Client: The target is the DUF6966 domain-containing protein from Pseudomonas cichorii.

Target sequence: MSTKTEELISVLDELVAVLESDGEEHWSQWMSDARARLADSDSSGITKLRSAYGGMGSFNDLMLGQSYRDGVLCWKPGYGELNQRFYRLRDDVARLVSEVDGV

Starting binder: SSESEEEEARAKRRRFLSRRLGRLMYEMAEASKSNPEIREILKIIVEMRKRGYKGNEKGVVESLKEALKKLESDEAKELLEELIEIYEEFIELE

Consultant: All structures and binding effects here are computed, and confirming them would take experiments.

Client: What does A29R do, in the binder's first helix?

Consultant: Predicted affinity stays about level. Arginine lies against the target's W75 and Y79, as alanine does, and binder K50 picks up target Y68. The longer side chain fits but finds no new partner, so the starting design remains the parent.

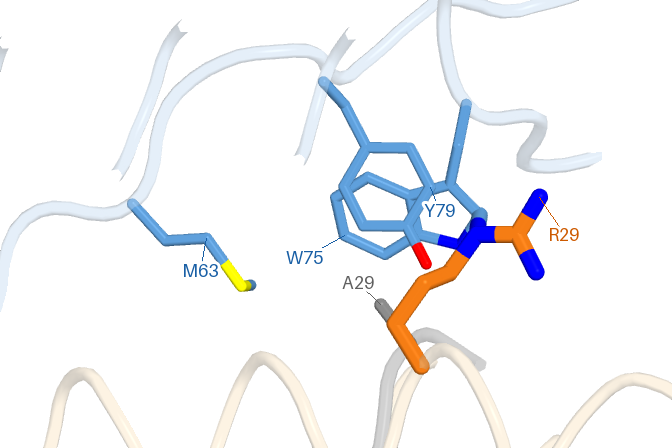
A29R beside target M63, W75 and Y79, with the old side chain gray, the new one orange and target residues blue. These views use one predicted model apiece and draw its polar contacts as dashes; the text goes by what most predictions agree on, which may be fewer bonds.

Client: And V46A, in the second helix?

Consultant: It scores about the same as the parent and is not kept. Valine rests on target Y68 and L73, while alanine only grazes Q66 and Y68. Valine's packing seems to contribute little in this design.

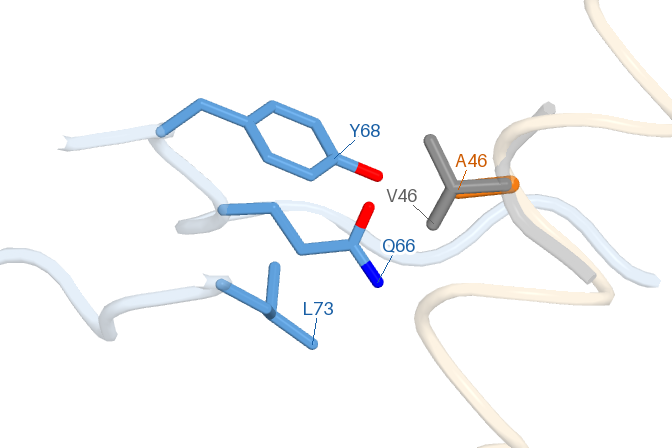
V46A with target Q66, Y68 and L73.

Client: What about Y53F, in the loop after that helix?

Consultant: This binder is predicted to bind more tightly and becomes the parent. Both rings sit against target M56 and G57, so the contacts alone don't explain the gain. Tyrosine's hydroxyl makes no hydrogen bond to the target, and a less polar ring may suit the methionine better.

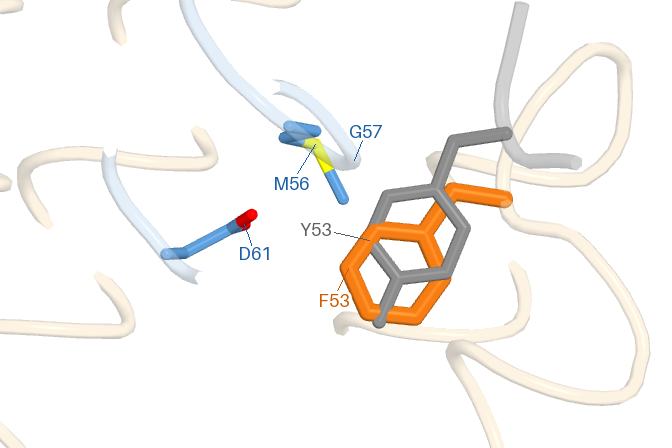
Y53F with target M56, G57 and D61.

Client: Next is R39N, in the second helix.

Consultant: Predicted affinity rises, and N39 joins F53 in the parent. Arginine has no lasting contact with the target, whereas asparagine hydrogen-bonds to its W75 and Y79. Binder R23, A29 and V46 also gain packing on target Y87, M63 and W75, respectively. The short, neutral amide may let the helices settle closer to the target.

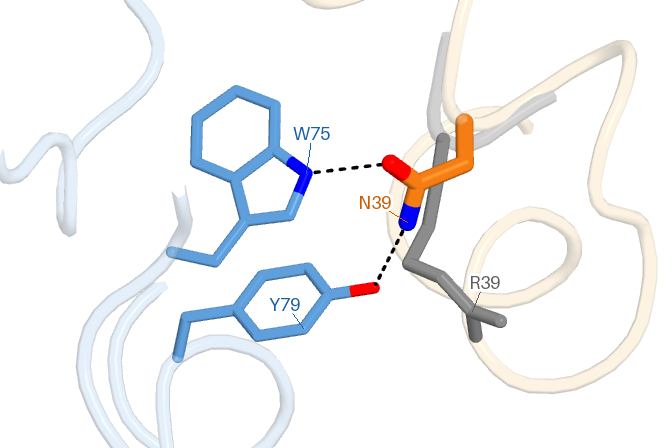
R39N with target W75 and Y79.

Client: How does Y87Q fare, in the binder's fourth helix?

Consultant: It is predicted to bind much more weakly, so tyrosine stays. Tyrosine packs against target M56 and hydrogen-bonds to D61. Glutamine still touches M56 and bonds to its backbone, but loses D61. The binder shifts, and its G22 backbone loses a hydrogen bond to target R90. Tyrosine probably matters because it offers a broad face for methionine while its hydroxyl reaches the aspartate.

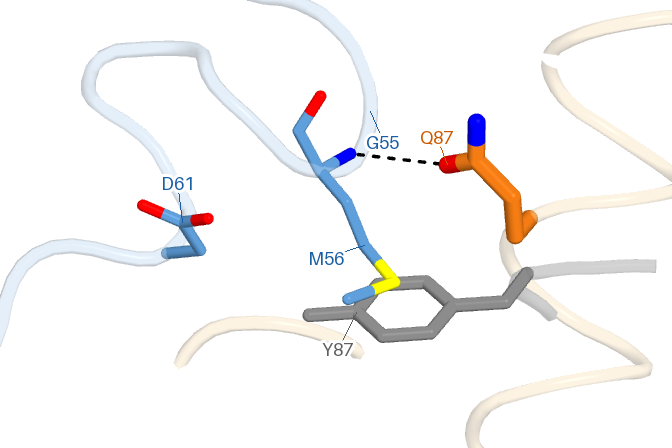
Binder Y87Q with target G55, M56 and D61.

Client: What happens with F53W in the binder's loop?

Consultant: Predicted binding is essentially unchanged, and F53 stays. Tryptophan covers the same target residues, M56 and G57. The site appears to accept a larger, mostly nonpolar ring without rewarding the extra size.

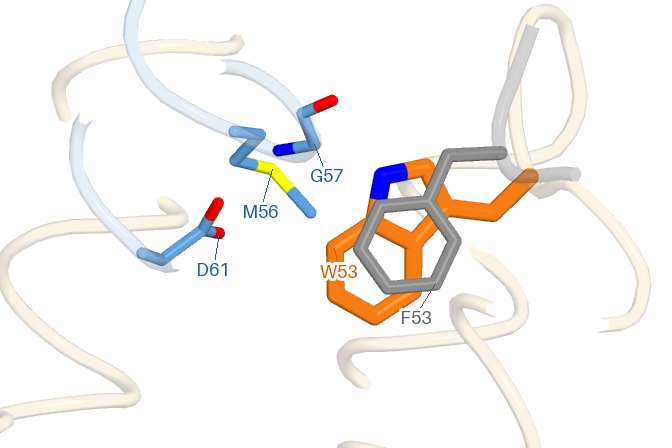
F53W with target M56, G57 and D61.

Client: And E30L, in the first helix?

Consultant: It is expected to neither help nor hurt, and is left out. In this parent, glutamate only brushes target G80 and Q84, and leucine makes no persistent contact. There seems to be little to lose here, and no nonpolar partner for leucine to reach.

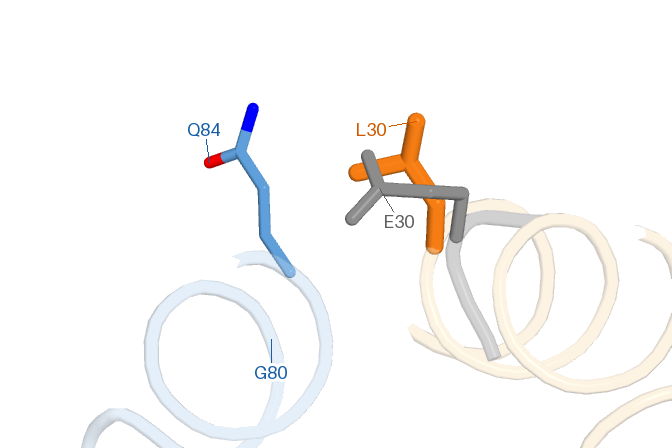
E30L with target G80 and Q84.

Client: Suppose Y26F/E30D/I91D come together, two in the first helix and one in the fourth?

Consultant: The combination scores far below the parent and is dropped. F26 keeps tyrosine's contacts with target Q84 and Y87 and adds M63 and N83, while D30 hydrogen-bonds to target Y79. At binder position 91, however, isoleucine's packing on target M56 disappears, and the binder moves. Replacing a nonpolar neighbor of methionine with a charge is a plausible cause, though this round cannot separate the substitutions.

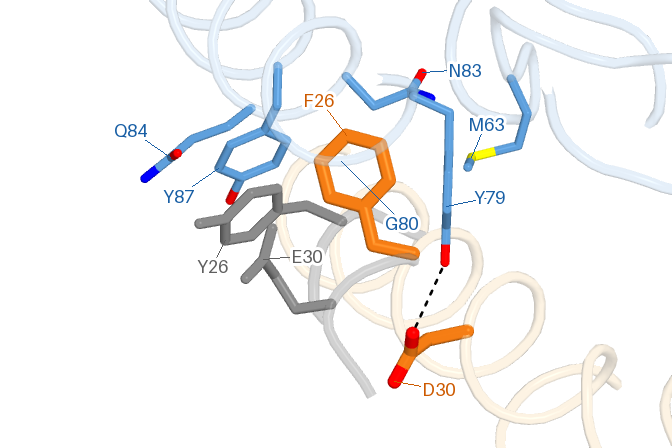
Y26F and E30D with target M63, Y79, G80, N83, Q84 and Y87.

Client: What about A29L/E47D/K50Y, across the first two helices?

Consultant: Predicted affinity falls, so the parent stands. L29 trades alanine's contact with target M63 for target Y79, N83 and Y87. Binder E47 packs against and hydrogen-bonds to target Y68, which the shorter aspartate hardly reaches, and position 50 only skims Y68 with either side chain. Hydrogen bonds from binder G22 to target R90 and binder S32 to target Y79 also go. These losses may outweigh leucine's packing, but no single substitution can be blamed.

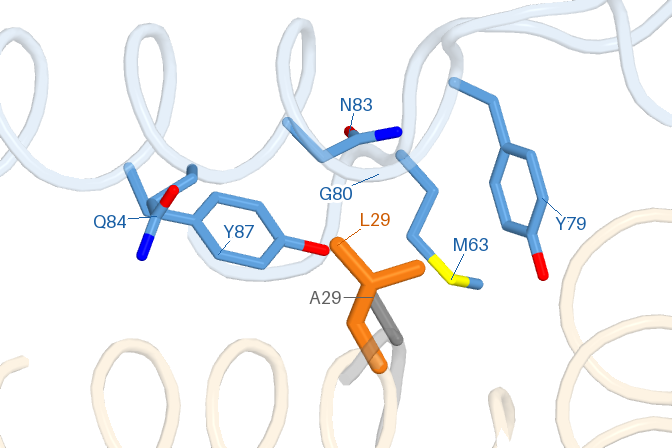
A29L with target M63, Y79, G80, N83, Q84 and Y87.

Client: Then K33F, in the first helix?

Consultant: That is expected to hurt, and lysine is retained. Phenylalanine keeps lysine's contact with target Y79 and adds G80, while binder A29 replaces R23 against target Y87. The contacts give no clear reason for the decline, so touching more residues is no guarantee of improvement.

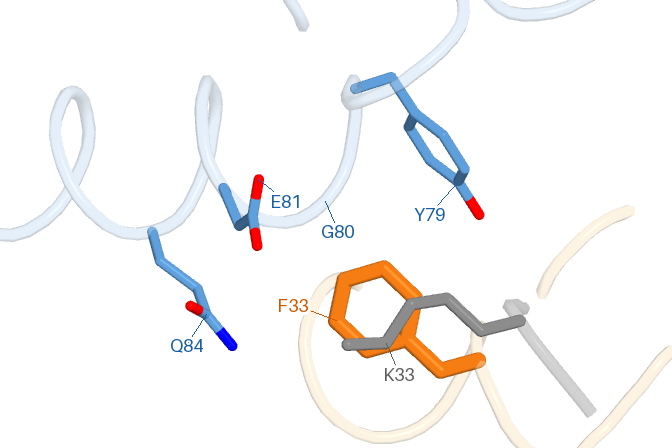
K33F with target Y79, G80, E81 and Q84.

Client: What does V46P do to the second helix?

Consultant: Predicted affinity falls sharply, and the substitution is discarded. Valine in this parent touches target M63, Q66, L73 and W75, while proline keeps only Q66 and L73. Binder N39 also loses its bond to target Y79, and binder K43 leaves W75. Since alanine is tolerated in the starting design, the likelier problem is backbone distortion: proline lacks the amide hydrogen that a helix needs.

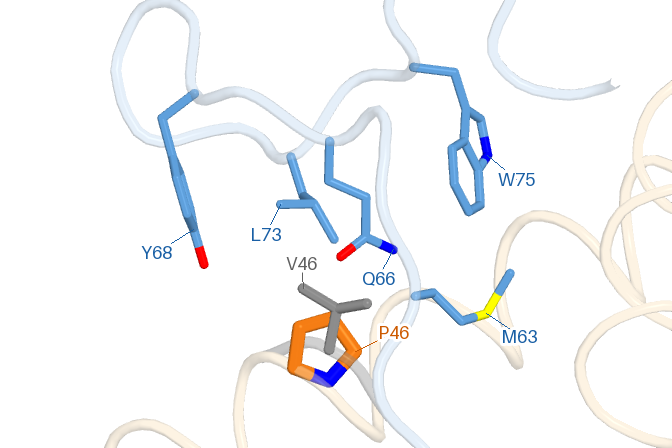
V46P with target M63, Q66, Y68, L73 and W75.

Client: How about S18N/M25F/F53Y, in the first helix and the loop?

Consultant: This set is predicted to bind far more weakly and is not adopted. S18 hydrogen-bonds to the backbone of target Y53 and G54, whereas N18 bonds to target N60 and R90. F25 keeps methionine's partners, target D61 and M63, and binder Y53 keeps M56 and G57. The binder repositions, pulling its L21 off target G55 and N60. Restoring tyrosine undoes an earlier gain, but the two larger helix residues may share the cost.

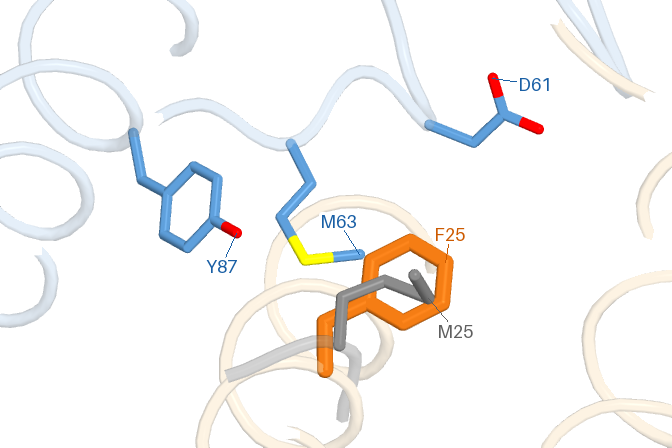
M25F with target D61, M63 and Y87, the old binder laid onto the new pose.

Client: And K43Y, in the second helix?

Consultant: It scores level with the parent, which keeps lysine. Tyrosine holds on to target L73 but gives up W75. Binder N39 and V46 lose some contacts too, while binder R14 gains a hydrogen bond to the backbone of target G54. The changes may roughly cancel.

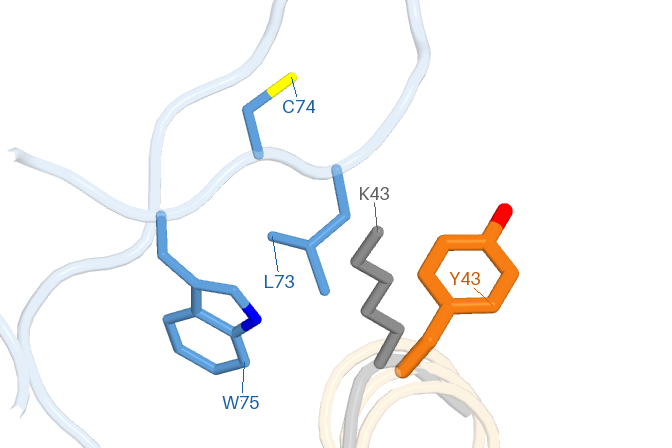
K43Y with target L73, C74 and W75.

Client: What comes of F90Y, in the fourth helix?

Consultant: The design is predicted to bind more weakly, so F90 remains. Phenylalanine lies against target G54 and G55, while tyrosine touches G55 and M56. Binder L21 loses G55, and binder G22 loses its bond to target R90. Glycines let a flat ring approach the backbone closely, and an added hydroxyl with no target hydrogen bond may disturb that fit.

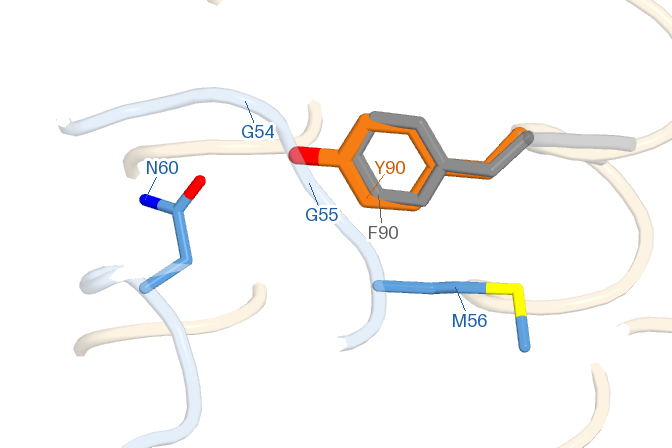
F90Y with target G54, G55, M56 and N60.

Client: What about A11E/M25H/V46Y, in the first two helices?

Consultant: Together they score above the parent and are all carried forward. A11 makes no stable target contact, but E11 forms a salt bridge with target R50. H25 keeps methionine's contact with target M63 and releases D61. Y46 lies on target Q66 and Y68, leaving M63, L73 and W75. The binder shifts, bringing its R15 against target Y53 and N60 while its L21 leaves G55 and N60. The new charge pair and aromatic packing could both help, but neither is tested alone.

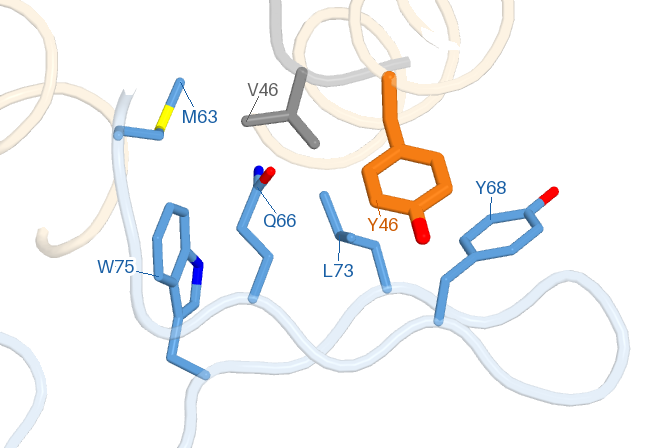
V46Y with target M63, Q66, Y68, L73 and W75.

Client: And K54G, in the binder's loop?

Consultant: Predicted affinity hardly moves, and lysine stays. Neither residue holds a contact with the target, which probably explains the indifference. Binder Y26 loses its touch on target G80 at no evident cost.

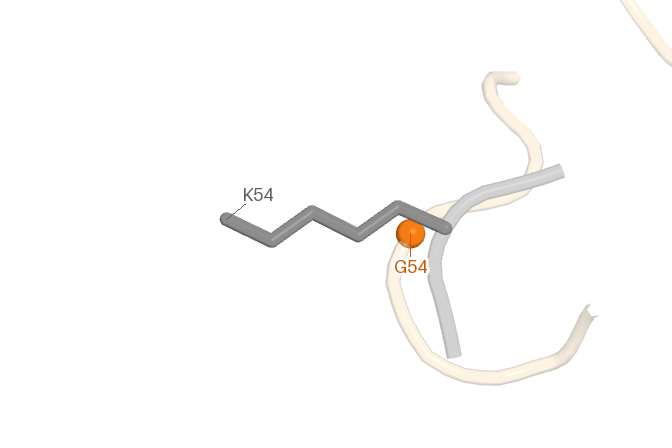
Binder K54G, with no target residue close enough to draw.

Client: What does E3L/R49G/F90M do, spread over the first, second and fourth helices?

Consultant: It is expected to hurt badly and is set aside. Position 3 makes no lasting target contact either way, and M90 keeps phenylalanine's current partners, target G55 and M56. Binder R49 forms a salt bridge with target D61 and a hydrogen bond to its backbone, and glycine loses both. Binder R15 also leaves target Y53 and N60. Losing arginine is the leading suspect, especially as glycine tends to loosen helices, but the other substitutions may contribute.

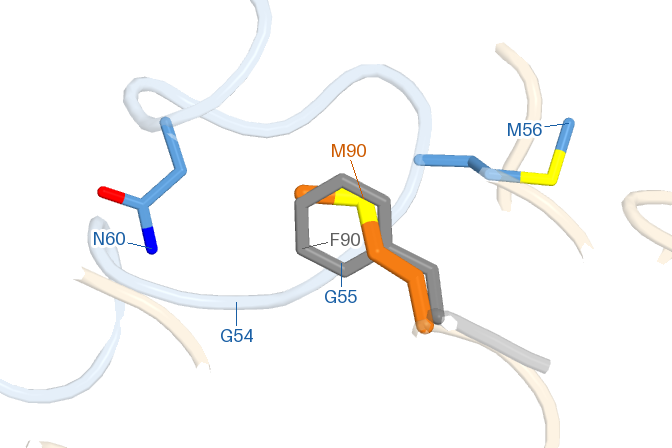
F90M with target G54, G55, M56 and N60.

Client: Which design comes out best overall?

Consultant: The one carrying A11E/M25H/R39N/V46Y/Y53F. It scores far above the starting binder, and its interface is predicted with confidence.

Final binder: SSESEEEEAREKRRRFLSRRLGRLHYEMAEASKSNPEINEILKIIYEMRKRGFKGNEKGVVESLKEALKKLESDEAKELLEELIEIYEEFIELE

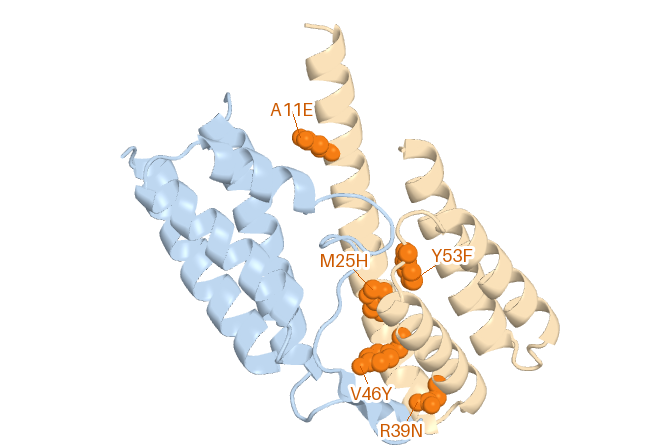
The whole final complex, with the target pale blue, the binder pale orange and side chains that differ from the start as orange spheres.

Client: So what does this target want from a binder?

Consultant: The predictions favor a largely nonpolar cradle around target M56 and its flanking glycines, built from binder F53, V60, V61, Y87, F90 and I91. Position 53 does better with phenylalanine than tyrosine, and accepts tryptophan. Position 90 also prefers phenylalanine to tyrosine. Binder position 87 favors tyrosine, whose hydroxyl joins binder R49 in holding target D61.

Along the first helix, the best model pairs binder E11 with target R50, and binder R15 and R19 with target D91. The small polar S18 bonds to target N60 and R90, and binder H25 rests on target M63. In the second helix, a short amide at position 39 is favored, ending up bonded to the backbone of target L73, while binder Y46 and E47 meet target Y68. Support for E11, H25 and Y46 applies only to the three together.

The predictions argue against proline at binder position 46, glutamine at 87 and phenylalanine at 33. With less certainty, since these changes come in groups, they also discourage removing R49, shortening E47 or putting a charge at binder position 91 beside target M56.